Scientist: This site on a CheW-like domain-containing protein from Eubacteriales mixes oily side chains with charged and polar ones. How does a nanobody cover the first kind without leaving the others short of partners?

The target sequence: MEKCNINNENNSIEVVGFLLHNDKNKEKYAIEVLYVEEVCFFKSITKLPCTPIFIIGIMNFRGKIISVIDIRNFLQFTSKSIDCKDVKNIIVVKFNDIEFGIAADSILGCTKISMLEIQKDILPIENTKKHYFRGITREKSIILNIKNIILDKKIIIDEEIFQ

The starting nanobody: QVQLVESGGGLVQPGGSLRLSCAASGFTISTASMGWYRQAPGKQRELVARFNIGSEPQYADSVKGRFTISGDNAKNTVYLQMNSLKPEDTAVYYCNAFYRGAGGPFSFEDYWGQGTQVTVSS

Folding the sequences together gives this model.
Amino acid sequence: MEKCNINNENNSIEVVGFLLHNDKNKEKYAIEVLYVEEVCFFKSITKLPCTPIFIIGIMNFRGKIISVIDIRNFLQFTSKSIDCKDVKNIIVVKFNDIEFGIAADSILGCTKISMLEIQKDILPIENTKKHYFRGITREKSIILNIKNIILDKKIIIDEEIFQ
Amino acid sequence: QVQLVESGGGLVQPGGSLRLSCAASGFTISTASMGWYRQAPGKQRELVARFNIGSEPQYADSVKGRFTISGDNAKNTVYLQMNSLKPEDTAVYYCNAFYRGAGGPFSFEDYWGQGTQVTVSS
């Protein structure tokens, strides 16, 4: 890991971009590479009964069972379910021994984004949910605060329930 | 229908001051993220200052302490006060508006003005 400058108000962050499709609409999202363990293609997902709507199912990742989530459902932007057989790409994220997959329709690759270009307060988000976001860029990429999502109680409780 | 009109550019000596204005129509600046960008010949356009609703203005390191972005909601106009100007501040300055559109959740609009030339020269 390269050495970073500790006083970086104008520093860039490196993100993995991805698309989520909603009928004809395409929404761009991004998450910090720092928390990305792997991008998986063509993985088998097993649906479980009686799970929260944001849980698409589970998958075997390197011998461990991890949940695969619908990030828009987690954020309560939609109530539509995703069929687990329609998931094509999974971004595996990890922090503090908490690991899960995020379903994605397309992977856009890695880019650097200047912190000055991230606009948080323009998002139409309830104050109780603002901590899940870093903001949005002029290129219309929604930058998630994935660390705060990984550490959220809904994610932690889900892991305990499925044991 | 959305229009951003920059004014206030010109020729000024080093150490001088200018005030740029960006008059907006077709949307309300209080609902937008408003910013000033600049582009010198042969260089990429760069962010100078950005005024976001509900937060403190943000500035590029190269202009902190010398430039101030502000807004007048009654006039629907954003300003950039530029003090202690240096030759390296010479550029075309562009007003940018980024705001939530009408096309559903996370629908945003991105508009640019035509720019105003600032030249800092002896």

Colleague: Every structure and binding verdict here is computed, not measured. Numbering is sequential along each chain, with no antibody scheme. Initially, the binder's CDR3 loop sets F98, F106 and F108 against a largely hydrophobic target surface that includes F77, L123 and I136. Binder D110 forms a salt bridge with target R138, while binder S33 and Y37 hydrogen-bond to target Q119 and E117, respectively.

Scientist: For predicted binding, is the nanobody variant F98->I + D110->S an upgrade or a downgrade?

Colleague: A large downgrade. Binder F98 lies against target I136, T137 and R138, and D110 balances that arginine's charge. The variant gives up both ring and charge, and cannot be placed reliably on the target. Either loss could be responsible.

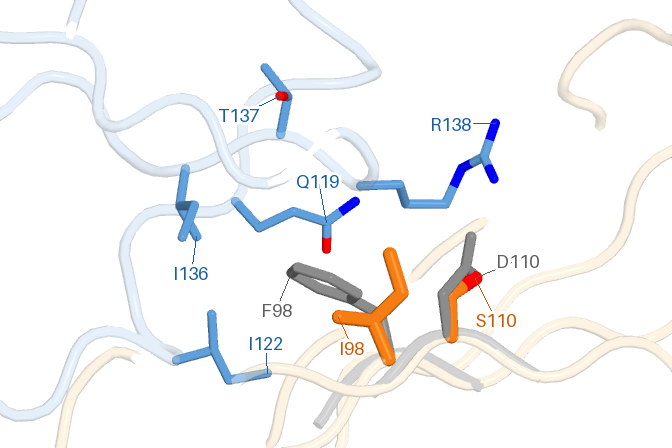
F98->I + D110->S laid onto the earlier pose near target I136, T137 and R138, with old side chains gray, new ones orange and target residues blue. In every panel, a dashed line is a polar contact in that particular model; only those that persist from model to model count as bonds in the text.

Scientist: Is S33->A + G54->L bad news for binding?

Colleague: Yes, very bad news in the prediction, with no dependable bound structure. In CDR1, alanine lacks the hydroxyl that S33 can offer target Q119. In CDR2, leucine adds bulk where glycine only grazes target D121. Lost hydrogen bonding and crowding are both plausible causes.

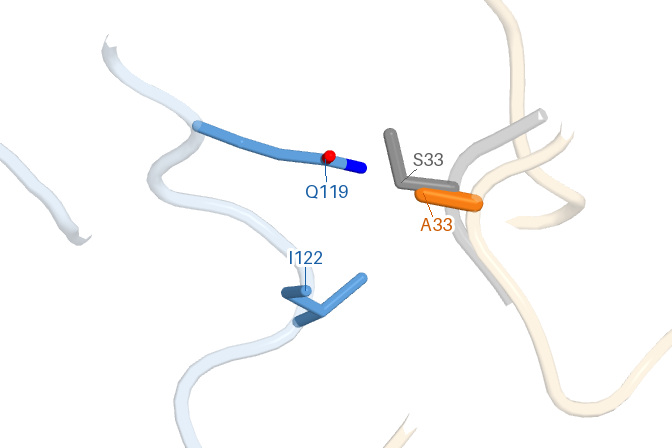
S33->A with target Q119 and I122.

Scientist: Does I53->H + N96->E give the target a stronger partner?

Colleague: No, a far weaker one is predicted, and its placement is uncertain. Binder I53 in CDR2 only brushes target D121, as N96 in CDR3 does target R138. Such faint contacts don't explain the drop.

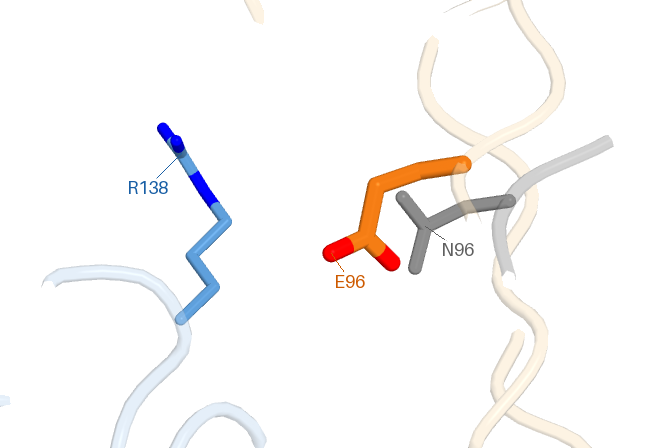
N96->E with target R138.

Scientist: Is modelled binding preserved, improved or reduced following S33->P + F108->W?

Colleague: Sharply reduced, with no convincing complex. Binder F108 nestles against target I122, L123 and I136, and its backbone hydrogen-bonds to target K140. Tryptophan may be too large there, but proline at 33 also removes a hydroxyl and constrains CDR1.

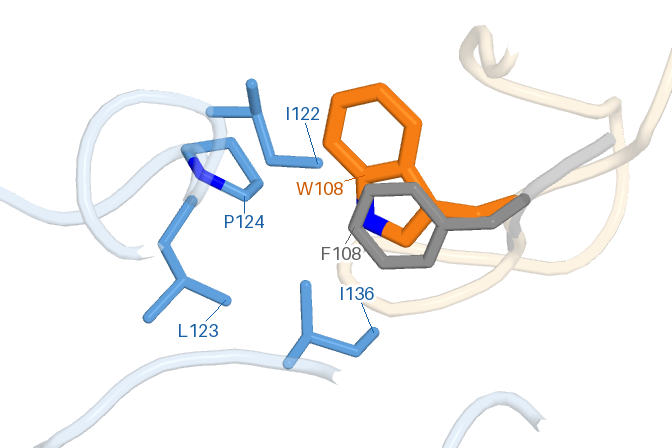
F108->W with target I122, L123, P124 and I136.

Scientist: What does R100->K + S107->D do to predicted affinity?

Colleague: It raises it. Both positions are in CDR3. Lysine rests on target P124 just as arginine did, and neither serine nor aspartate at 107 keeps steady contact with the target, so the contacts leave the gain unexplained. Both replacements carry forward into the best design so far.

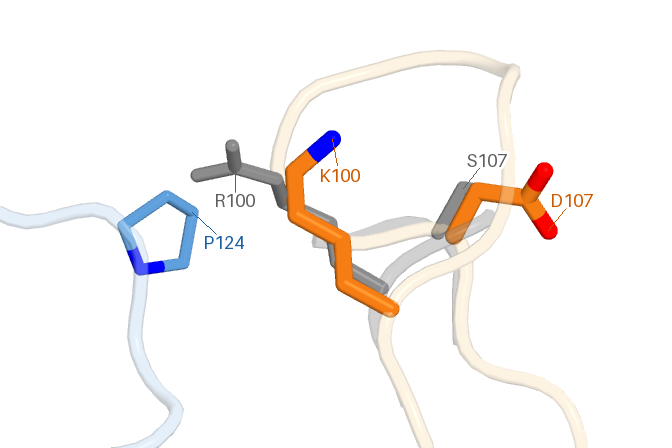
R100->K + S107->D with target P124.

Scientist: Does F98->V + Y99->N compromise binding relative to that design?

Colleague: Yes, severely, according to the prediction. Binder F98 now spans target I122, I136, T137 and R138, while its neighbour Y99 hardly reaches I122. Valine probably covers too little of that surface, although losing the tyrosine could also unsettle CDR3. No reliable pose emerges to tell them apart.

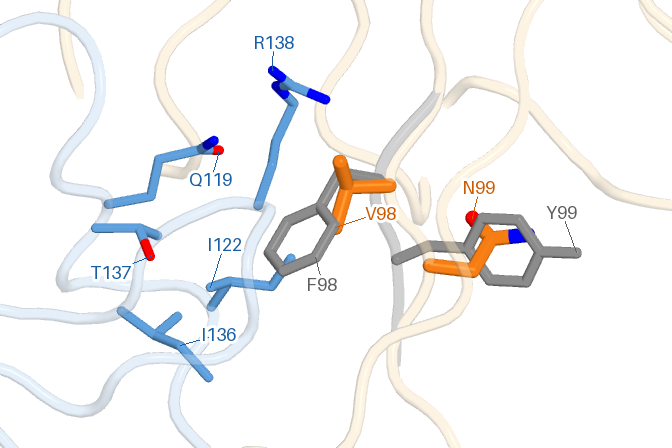
F98->V + Y99->N laid onto the earlier pose near target I122, I136, T137 and R138.

Scientist: Is F98->N + F108->E an upgrade or a downgrade for binding?

Colleague: A steep predicted downgrade, without a credible docked arrangement. The two binder rings share target I122 and I136. An amide and a carboxylate are costly to take out of water, so they likely make poor partners for those isoleucines.

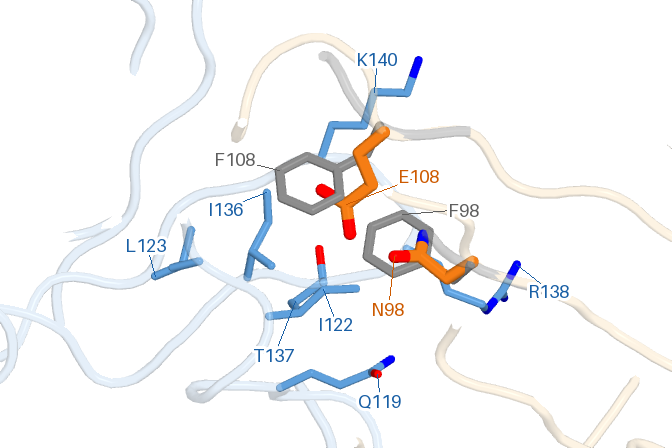
F98->N + F108->E laid onto the earlier pose near target I122, L123, I136 and R138.

Scientist: Is S33->L + F108->Y bad news for computed binding?

Colleague: Yes, very bad, and the binder's position becomes uncertain. Leucine's side chain cannot hydrogen-bond to target Q119, and tyrosine brings a hydroxyl to a ring lying among hydrophobic target residues. Either mismatch might suffice.

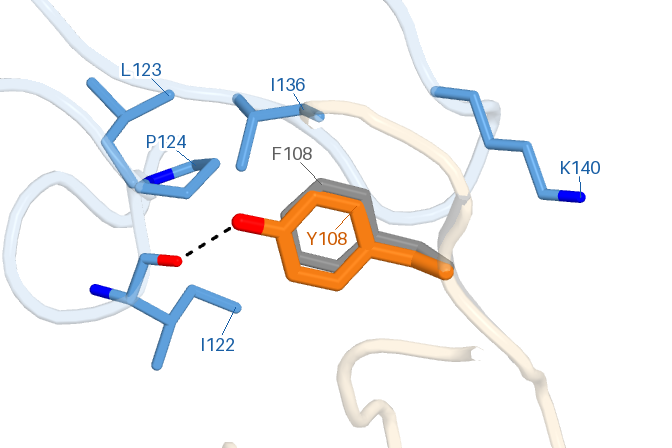
F108->Y with target I122, L123, P124, I136 and K140.

Scientist: Does R50->S + F108->D make a stronger partner than the best design so far?

Colleague: No, a much weaker one is expected, with no trustworthy pose. Binder R50 in CDR2 leans on target Q119, which serine may be too short to reach. Aspartate at 108 trades a broad nonpolar face for a small charged group, probably a poor match for target L123 and I136.

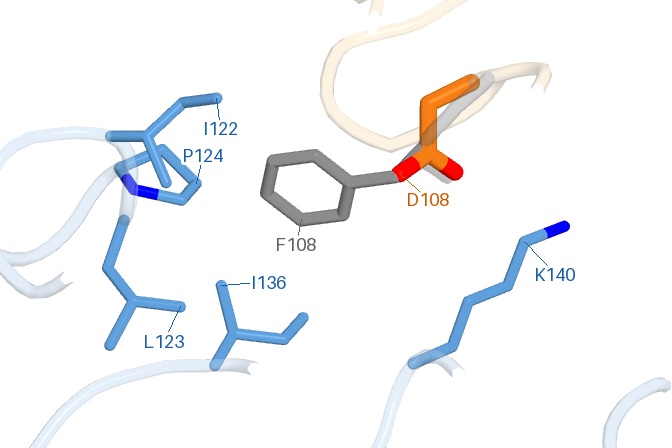
F108->D laid onto the earlier pose near target I122, L123, I136 and K140.

Scientist: Following F106->Y + F108->L, is predicted binding preserved, improved or reduced?

Colleague: Greatly reduced, and the complex is no longer well defined. Binder F106 sits among target E27, F77, L123, P124, I125 and I142. A hydroxyl may fit badly in that mostly oily setting, or leucine may fail to fill the space F108 leaves. Even conservative replacements can be costly as a pair.

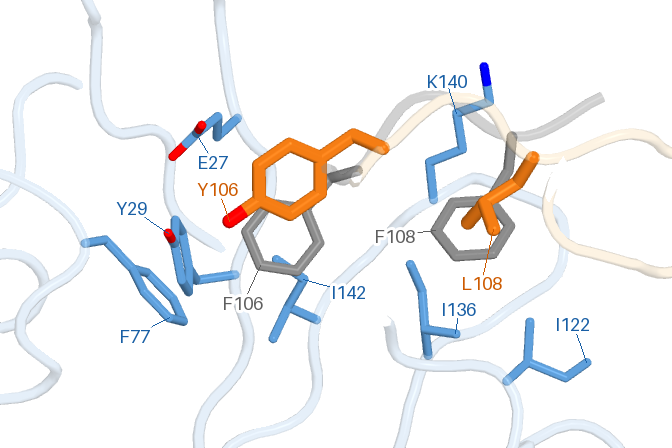
F106->Y + F108->L with target residues including E27, F77, I122, I136 and I142.

Scientist: What does Q58->G + P105->L do to affinity?

Colleague: It raises the predicted affinity. In CDR3, proline only skims target P124, whereas leucine settles against both P124 and F77. In CDR2, glycine gives up most of glutamine's contact with target L116. Binder L47 also gains target E117, and target P124 passes from binder F106 to F108. Wider hydrophobic coverage is a plausible reason, but the glycine may contribute too. Both replacements join the best design so far.

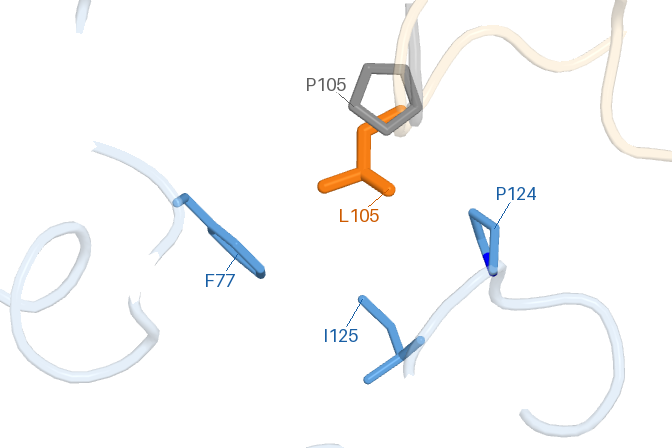
P105->L with target F77, P124 and I125.

Scientist: Does F98->R + L105->M compromise binding relative to this new design?

Colleague: Yes, heavily, in the model, which offers no firm placement. Arginine would bring positive charge beside target R138 and two isoleucines, where phenylalanine is neutral and nonpolar. The more flexible methionine may also sit less snugly on target F77 and P124.

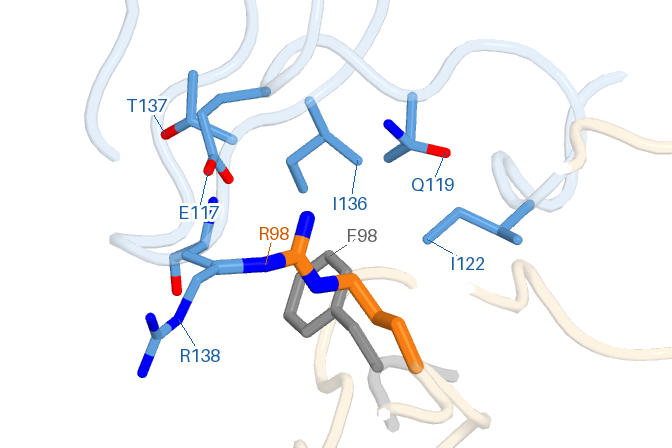
F98->R with target residues including I122, I136 and R138.

Scientist: Is L105->M + D110->W an upgrade or a downgrade?

Colleague: A major downgrade in predicted binding, again without a reliable complex. Tryptophan is bulky and cannot replace aspartate's salt bridge to target R138. That is a reasonable suspect, but methionine appears in both this variant and the previous one, so it cannot be cleared.

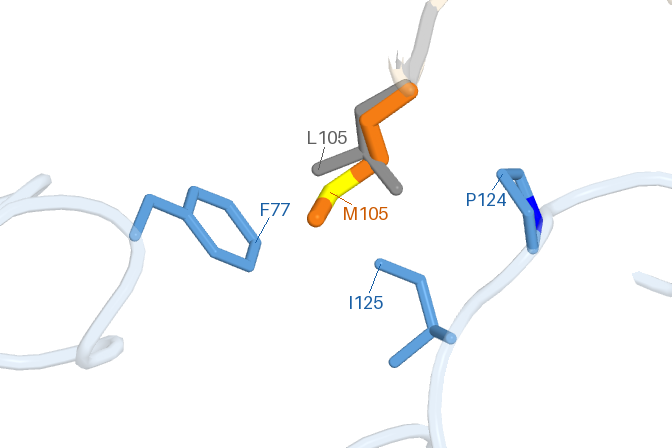
L105->M with target F77, P124 and I125.

Scientist: Is G58->L + L105->I bad news for modelled binding?

Colleague: Yes, it's bad news. Leucine at 58 restores packing on target L116, and binder R50 gains a salt bridge to target E117 and a hydrogen bond to L116's backbone. However, isoleucine at 105 keeps target F77 but loses P124, and binder S33, L47 and F98 lose packing on target Q119, E117 and I136, respectively. The losses apparently outweigh the gains.

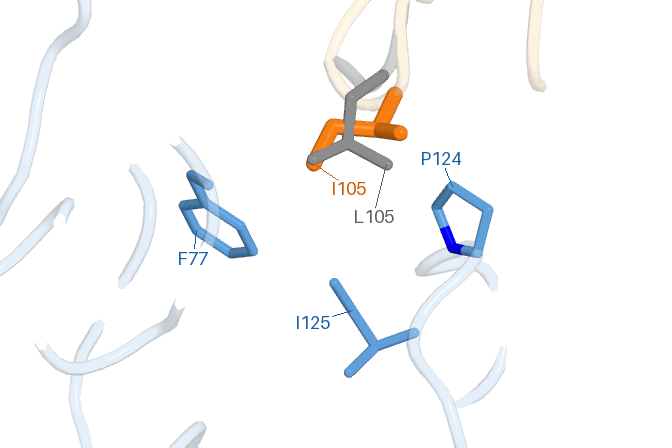
L105->I with target F77, P124 and I125.

Scientist: Does Y59->A + D110->N give the target a stronger partner?

Colleague: No, a weaker one, as predicted here. Position 59 in CDR2 only grazes target L116 either way. Asparagine is about aspartate's size but neutral, so the salt bridge goes and it scarcely meets target R138. Binder N52 and I53 pick up contacts, while S33, R50 and F108 each lose some packing. This suggests that the charge matters, though it isn't changed alone.

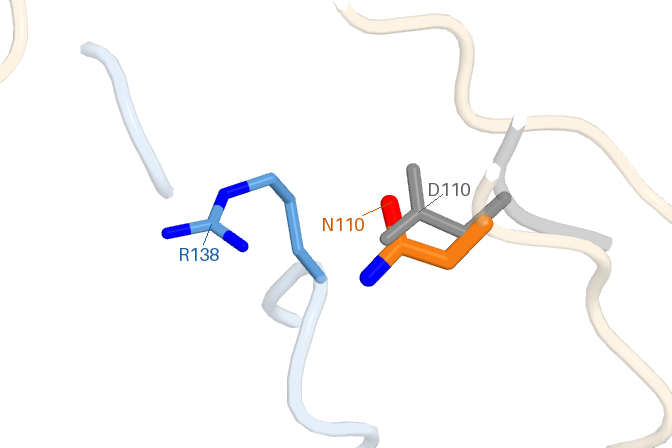
D110->N with target R138.

Scientist: Is computed binding preserved, improved or reduced following G54->H + L105->F?

Colleague: Roughly preserved. Histidine rests against target D121, which glycine hardly reached. Phenylalanine at 105 keeps target F77 and P124 and adds L123, I125 and I142. Meanwhile binder F106 leaves target F77, L123 and I125 for E27 and Y29. One ring seems mainly to take over the other's job, and neither replacement is kept.

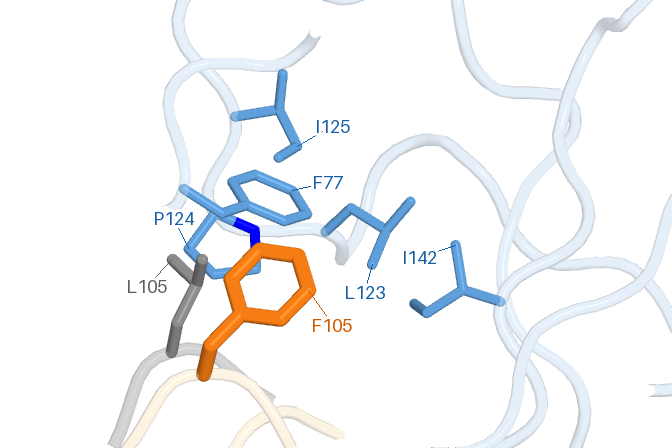
L105->F with target F77, L123, P124, I125 and I142.

Scientist: Does S33->L + Y59->R compromise binding relative to the best design so far?

Colleague: Yes, the prediction is far worse, and the bound arrangement is unclear. Binder S33 hydrogen-bonds to target Q119 and fits against both Q119 and I122, where leucine may be too bulky and nonpolar. Arginine at 59 also adds charge near target L116, so the blame can't be assigned.

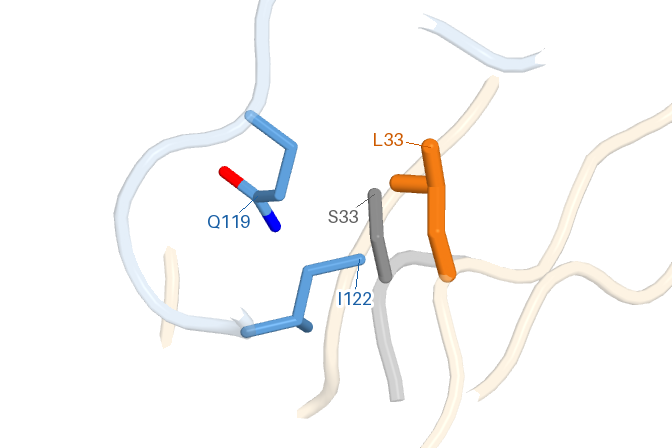
S33->L with target Q119 and I122.

Scientist: Which design comes out best overall?

Colleague: The one carrying Q58->G + R100->K + P105->L + S107->D. It is predicted to bind far better than the starting nanobody, with a confidently modelled interface.

Its sequence: QVQLVESGGGLVQPGGSLRLSCAASGFTISTASMGWYRQAPGKQRELVARFNIGSEPGYADSVKGRFTISGDNAKNTVYLQMNSLKPEDTAVYYCNAFYKGAGGLFDFEDYWGQGTQVTVSS

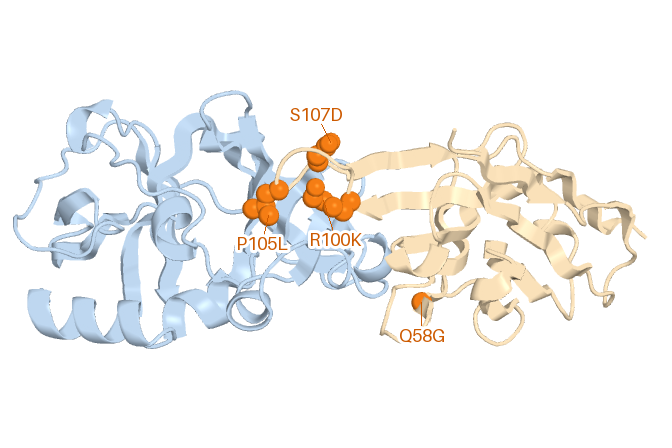
The whole final complex, with the target pale blue, the binder pale orange and side chains that differ from the start as orange spheres.

Scientist: What does this target want from a binder?

Colleague: The predictions favor a hydrophobic CDR3 face. Binder F98 and F108 cover the area around target I122 and I136, and binder F106 covers target F77, L123, I125 and I142. Leucine at 105 reaches target F77 and P124, and phenylalanine appears tolerable there.

Around that face, they favor a small hydrogen-bonding serine at 33 for target Q119 and a negatively charged aspartate at 110 for target R138. Binder G58, K100 and D107 belong to the favored combination, though their separate roles are unknown. Framework residues Y37, L47 and W112 also contact the target but are never varied.

Because the replacements all come in pairs, any rule for one position is an inference. Still, the predictions argue against shrinking the three phenylalanines or making them polar, replacing S33 with a nonpolar residue, or removing the charge at 110. They also caution against adding contacts at the expense of the packing already in place.